Designing a nanobody against a DUF2147 domain-containing protein

The target is a DUF2147 domain-containing protein with this sequence: MHKRSWIALALAAATSAAMAQATPQGLWRTIDDETGKEKSLVRIVDNAGVFGGRIEKLLDPSKQDAKCDKCSDARKGQPVLGMTIIENVRKNADEPYWDGGTILDPNNGKSYRVRLTPKDGGKTLEVRGFIGPFYRNQTWQRVE

The starting nanobody, numbered sequentially along its chain, is: EVQLVESGGGLVQAGGSLRLSCVASGIKIEYFLLAWYRQPPGNERDWVATILEDQILYADSVKGRFTVSRDNAKNTLYLQMNSLEPEDTATYYCWDEFRDIWGQGTLVTVSS

Every structure here is computed, and every binding outcome is inferred from those structures, with nothing measured.

What happens when the nanobody takes Y31L in CDR1 and L52M in CDR2? Neither old residue has known partners, because the starting design cannot be placed reliably on the target. The modelled interaction gets weaker. The variant's placement is also uncertain, so there are no contacts to explain the decline, and the starting design is kept.

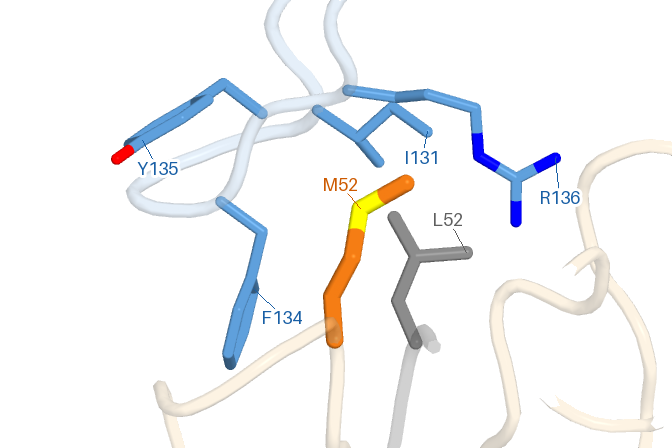
L52M is shown near the target's Ile131, Phe134, Tyr135 and Arg136, with the old side chain gray, the new one orange and target residues blue. Here and below, any dashes link polar atoms that lie close in one sampled model; some don't hold up in repeat predictions, and the text doesn't count them.

What about Y31F with L33M, both in CDR1 and again with no established contacts beforehand? The modelled interaction gets much stronger, and this becomes the best design so far. The nanobody now settles into a definite position. Its Phe31 rests against the target's Asp33 and Glu34 and forms a backbone hydrogen bond to Arg136, while its Met33 lies against the target's Ile131 and Phe134. Flexible methionine may fit that hydrophobic patch well, and losing the tyrosine hydroxyl may ease packing, but neither substitution can be credited alone.

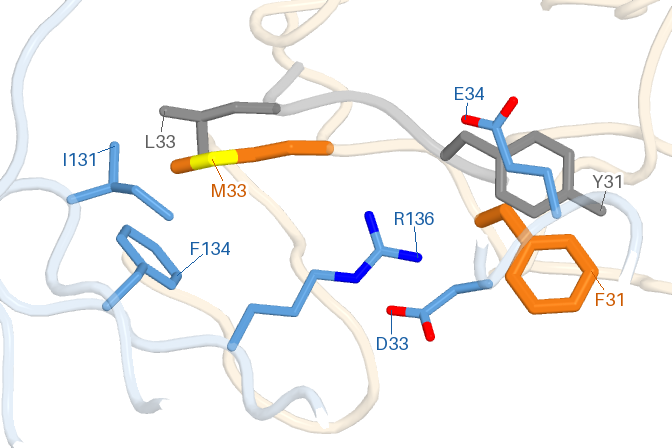
Y31F and L33M are shown with the target's Asp33, Glu34, Ile131, Phe134 and Arg136.

How does this design respond to I27R in CDR1 with Q55E in CDR2? Ile27 touches the target's Glu34, and Gln55 lies against the target's Phe134 and Tyr135, hydrogen bonding to the Tyr135 backbone. The pair leaves the modelled interaction far weaker, with no dependable placement. Glutamate keeps glutamine's shape but is charged and cannot donate a hydrogen bond, which may matter here, although Arg27 could share the blame.

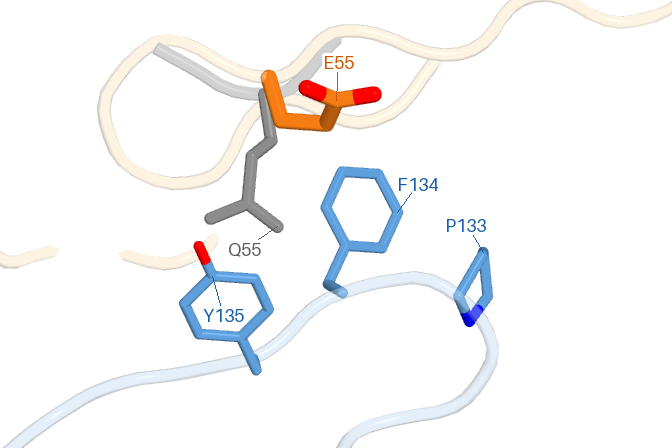
Q55E is shown beside the target's Pro133, Phe134 and Tyr135.

Next, what follows from Q55N together with E97S in CDR3? Gln55 has its contacts with the target's Phe134 and Tyr135, while Glu97 forms a salt bridge with the target's Lys110 and touches Ile131. Again the modelled interaction weakens sharply, and the nanobody's position becomes uncertain. The shorter asparagine may not reach the target's backbone, and serine has no charge to pair with lysine. Either loss could be responsible.

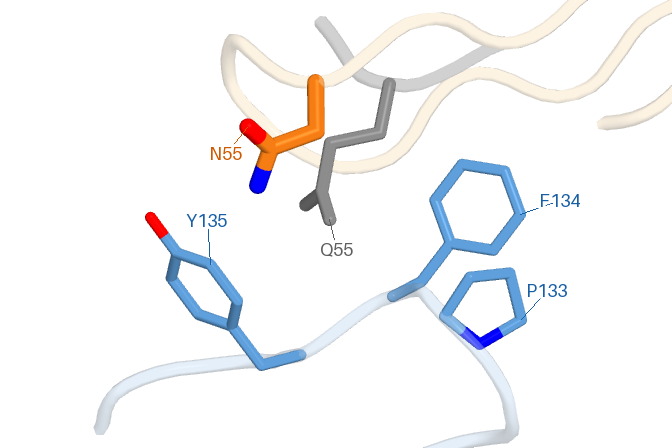
Q55N is shown beside the target's Pro133, Phe134 and Tyr135.

What does F98W do in CDR3, where Phe98 contacts the target's Ile131 and Arg136 and makes a backbone hydrogen bond to Asn108? It weakens the modelled interaction. Trp98 keeps Ile131 and Arg136 and reaches the target's Tyr112, and the nanobody's Phe32 picks up the target's Glu34, but the bond to Asn108 disappears. The larger ring may shift the loop at a cost that the extra packing does not repay.

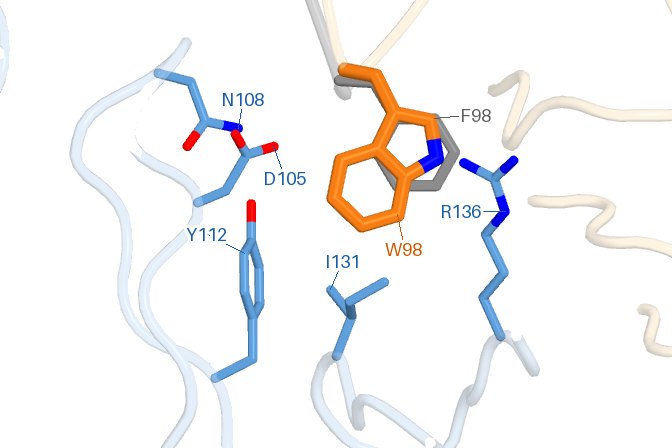
F98W is shown among the target's Asp105, Asn108, Tyr112, Ile131 and Arg136.

How do L52I in CDR2 and R99Q in CDR3 fare together? Leu52 sits against the target's Phe134 and Arg136, and Arg99 has a salt bridge with the target's Glu34. The modelled interaction is essentially unchanged, so the best design so far stays. Ile52 keeps leucine's partners, while Gln99 gives up the salt bridge and only grazes the target's Lys70. Meanwhile the nanobody's Lys28 hydrogen bonds with Glu34 and its Phe32 leans on that same residue, which may make up the loss.

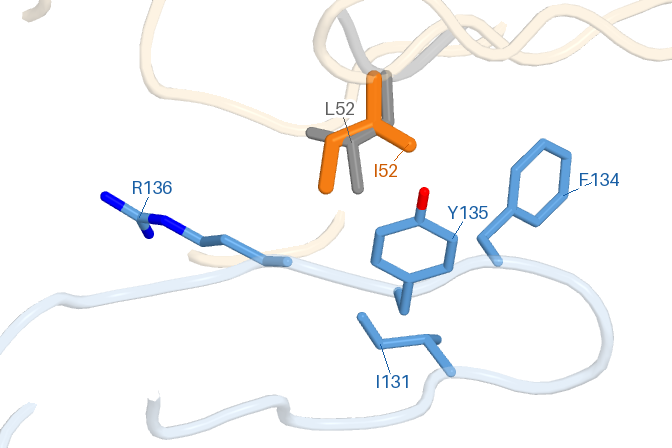
L52I is shown with the target's Ile131, Phe134, Tyr135 and Arg136.

What if Q55H is the only substitution, replacing the glutamine that touches the target's Phe134 and bonds to the Tyr135 backbone? The modelled interaction gets much weaker. No reliable placement remains, and this time position 55 alone is responsible. Histidine can form hydrogen bonds, but its rigid ring probably cannot present them where glutamine's amide does.

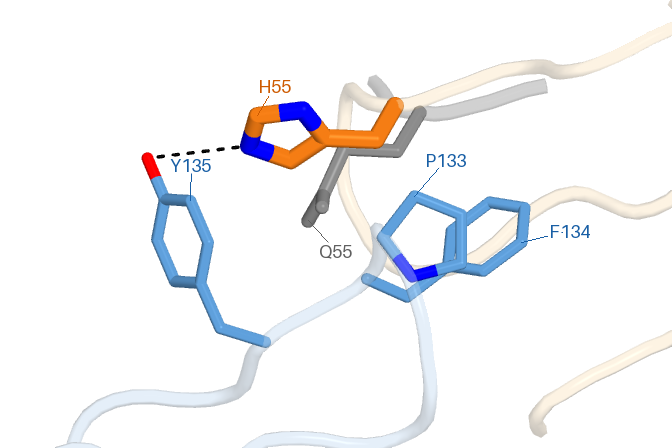
Q55H is shown beside the target's Pro133, Phe134 and Tyr135.

And what does Q55L make of the same site against the target's Phe134 and Tyr135? Here too the modelled interaction is far weaker and the nanobody has no settled position. Leucine could pack against aromatic rings, but its side chain cannot hydrogen bond. Taken together, the variants at position 55 suggest a need for both glutamine's reach and its neutral amide.

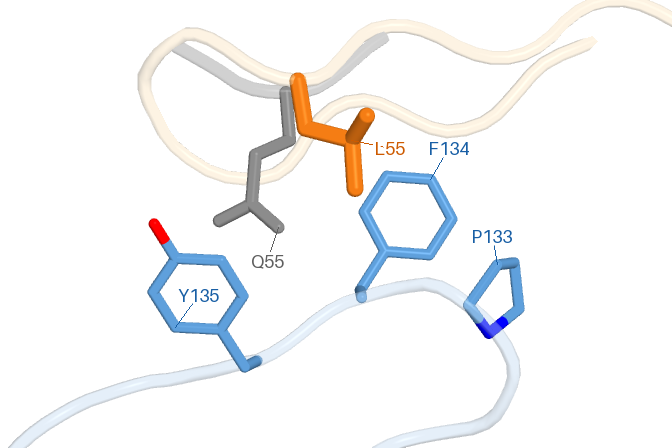
Q55L is shown near the target's Pro133, Phe134 and Tyr135, with the variant superimposed on the earlier design's pose.

What comes of L52V with L57R, both in CDR2? Leu52 contacts the target's Phe134 and Arg136, and Leu57 covers the target's Pro133 and Phe134. The result is a weaker modelled interaction. Val52 still touches Phe134 but no longer reaches Arg136, and Arg57 keeps leucine's partners while bringing a charge to a nonpolar surface. Either the smaller side chain or the added charge could account for the drop.

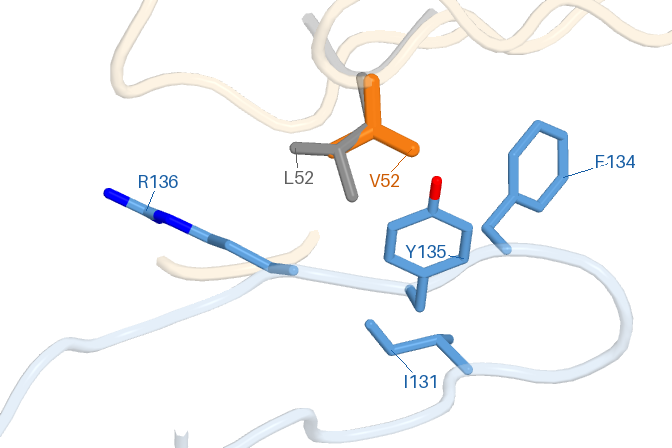
L52V is shown with the target's Ile131, Phe134, Tyr135 and Arg136.

How does the design take F31H in CDR1 with E53W in CDR2? Phe31 lies on the target's Asp33 and Glu34 and bonds through its backbone to Arg136, whereas Glu53 only brushes the target's Tyr135 and Arg136. The modelled interaction weakens greatly, and the complex can no longer be predicted with confidence. Histidine is smaller and more polar than phenylalanine, and tryptophan puts bulk in place of a negative charge near Arg136. Their effects cannot be separated.

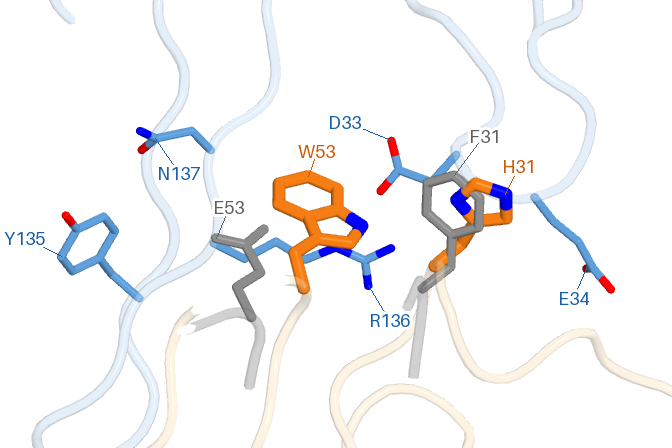
F31H and E53W are shown with the target's Asp33, Glu34, Tyr135, Arg136 and Asn137.

What is the effect of L52F with I56S in CDR2, where Leu52 meets the target's Phe134 and Arg136 and Ile56 makes only light contact with Phe134? A much weaker modelled interaction results, without a trustworthy placement. An aromatic ring may be too large for position 52, though Ser56 might also unsettle the loop that carries the nanobody's Gln55.

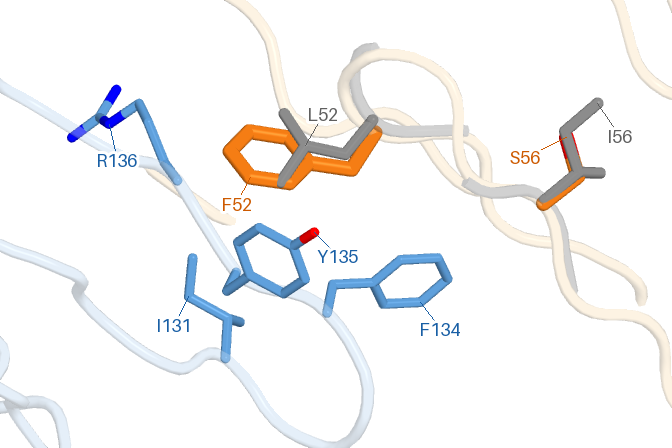
L52F and I56S are shown with the target's Ile131, Phe134, Tyr135 and Arg136.

What happens with F32A in CDR1, at a residue with no lasting contact with the target? The modelled interaction gets stronger, and the variant becomes the best design so far. Ala32 has no steady partner either, but the nanobody's Asp100 gains a salt bridge with the target's Lys110. The benefit seems indirect: removing a bulky ring may let the neighboring loops settle differently.

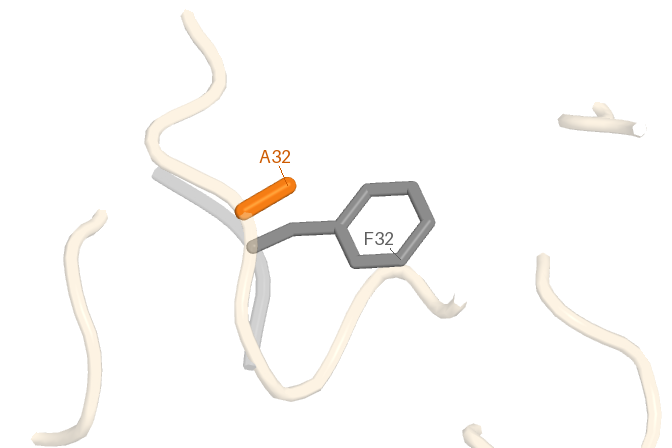
F32A is shown with no target residue close enough to be drawn.

With Ala32 in place, what does L52Y do to the CDR2 leucine that now rests on the target's Phe134? It makes the modelled interaction far weaker. Tyr52 meets the target's Tyr135 and Arg136 instead of Phe134, and the bridge from the nanobody's Asp100 to the target's Lys110 is lost. As the earlier phenylalanine variant suggested, a ring here probably does not fit and may displace the nanobody.

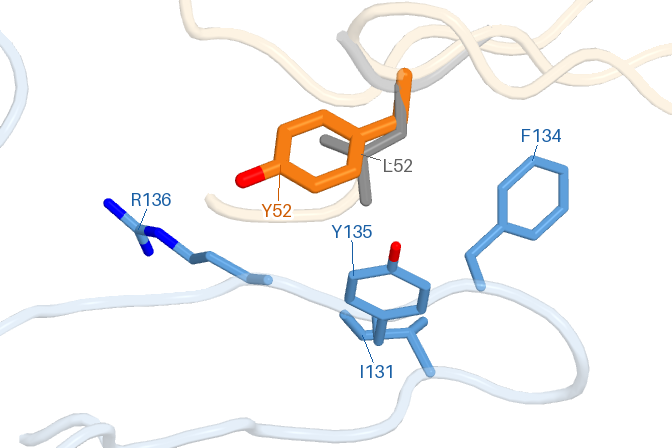
L52Y is shown with the target's Ile131, Phe134, Tyr135 and Arg136.

How does T50S fare, trimming a methyl group from a CDR2 residue that touches the target's Phe134? The modelled interaction gets weaker. Ser50 still contacts Phe134, and the target's Arg136 even gains a salt bridge with the nanobody's Glu53 and a hydrogen bond with the backbone of its Phe31. These contacts do not explain the decline, though the missing methyl may leave looser packing against the ring.

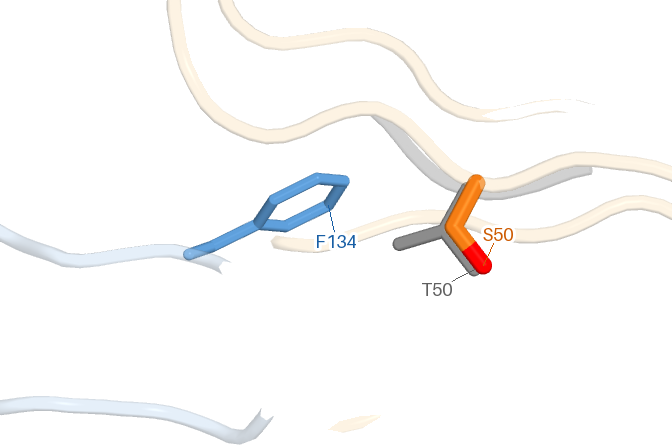
T50S is shown next to the target's Phe134.

What about E53D, which shortens a CDR2 side chain that only skims the target's Arg136? This strengthens the modelled interaction and gives a new best design so far. Asp53 forms a salt bridge with Arg136, which also regains its packing with the nanobody's Leu52 and its hydrogen bond to the Phe31 backbone. The shorter, less flexible acid probably holds the arginine where these neighbors can engage it too.

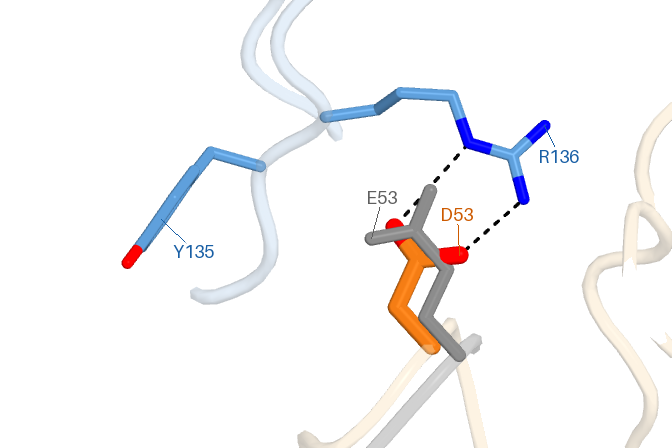
E53D is shown with the target's Tyr135 and Arg136.

What follows when A32T in CDR1 joins F98Y in CDR3? Ala32 now just grazes the target's Arg136, while Phe98 lies against that arginine and has its backbone bond to the target's Asn108. The modelled interaction comes out weaker. Thr32 makes the same faint contact as alanine, and Tyr98 keeps the Asn108 bond but trades Arg136 for the target's Ile131. Enlarging residue 98 may again be unfavorable, although added bulk at 32 could contribute.

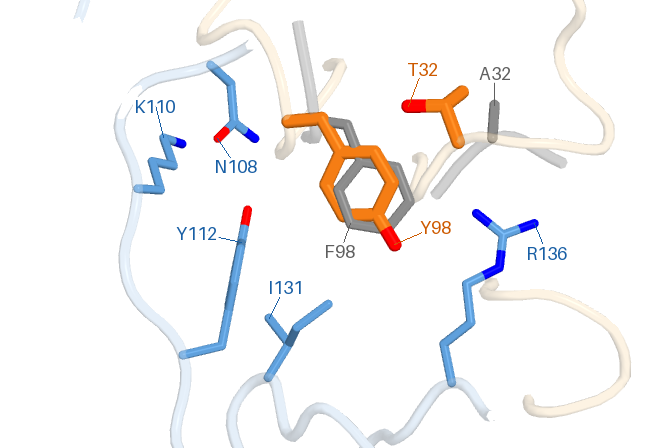
F98Y and A32T are shown with the target's Asn108, Lys110, Tyr112, Ile131 and Arg136.

How does the design respond to F31P in CDR1, replacing the ring that lies on the target's Asp33 and Glu34 and whose backbone bonds to Arg136? The modelled interaction gets much weaker. Pro31 keeps Glu34 and the hydrogen bond but loses Asp33, while the nanobody's Phe98 gains contact with the target's Tyr112. The backbone bond alone is evidently not enough. Proline covers less surface and may also distort the loop.

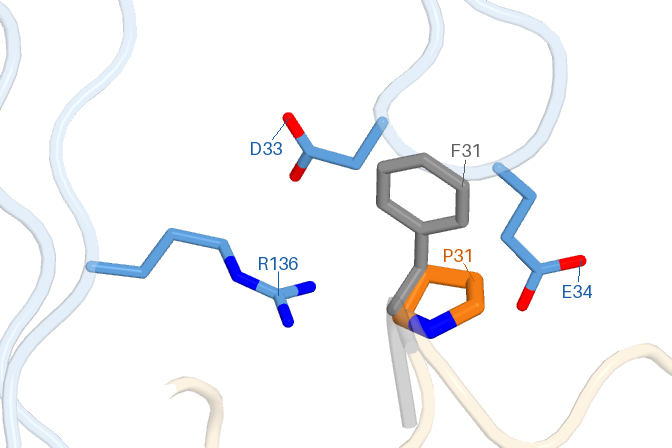
F31P is shown with the target's Asp33, Glu34 and Arg136.

What does D53Y do to the CDR2 residue that forms a salt bridge with the target's Arg136? It leaves a far weaker modelled interaction. Tyr53 rests against Arg136 but has no charge to pair with it. The nanobody's Phe31 also loses its bond to Arg136, and its Glu97 loses the bridge to the target's Lys110, which suggests that the disturbance spreads across the interface.

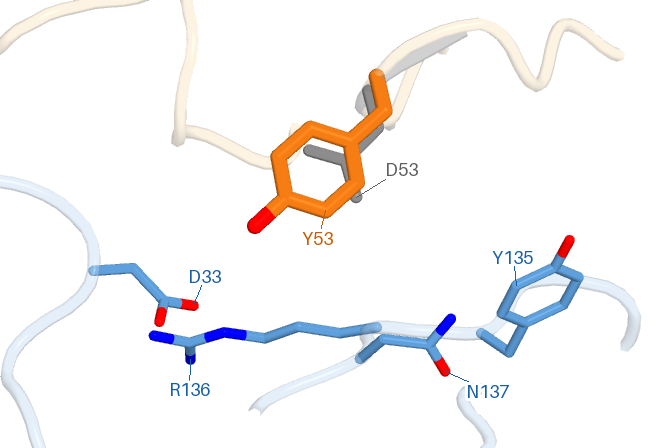
D53Y is shown with the target's Asp33, Tyr135, Arg136 and Asn137.

The best design overall carries Y31F, F32A, L33M and E53D. Its interface is confidently predicted, and its modelled interaction is far stronger than that of the start. Its sequence is: EVQLVESGGGLVQAGGSLRLSCVASGIKIEFAMLAWYRQPPGNERDWVATILDDQILYADSVKGRFTVSRDNAKNTLYLQMNSLEPEDTATYYCWDEFRDIWGQGTLVTVSS

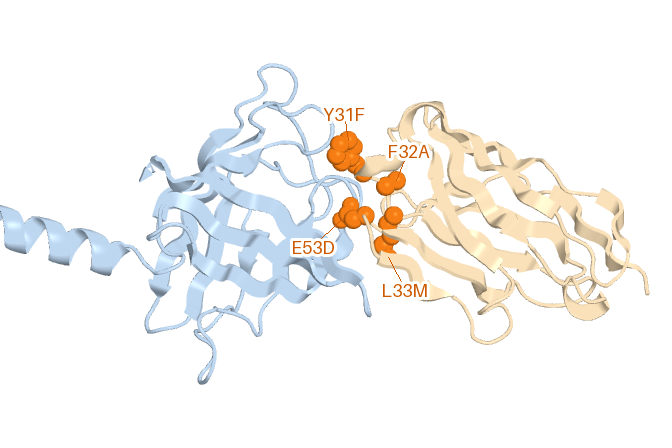
The final complex is shown with the target pale blue, the nanobody pale orange and the side chains that differ from the start as orange spheres.

The predictions favor a binder that surrounds the target's Phe134 and Arg136, both on a strand. Around Phe134, that means compact or flexible side chains with nonpolar surface: the nanobody's Met33, Thr50, Leu52 and Leu57. Position 52 suits a medium aliphatic residue, with isoleucine tolerated in one paired variant. Position 55 favors glutamine, which both packs and hydrogen bonds to the target's Tyr135 backbone.

At the target's Arg136, the predictions favor a short acid at nanobody position 53, flanked by phenylalanines at 31 and 98 that also make backbone hydrogen bonds, to the target's Arg136 and Asn108 respectively. The nanobody's Glu97 pairs with the target's Lys110, though it was never changed alone, and position 32 does best as a small alanine.

The predictions argue against aromatic rings at nanobody positions 52 and 53, larger rings at 98, proline at 31, serine at 50 and every replacement tried for Gln55. They favor a close fit around these few target residues over added bulk, since several variants gain contacts and still have a weaker modelled interaction.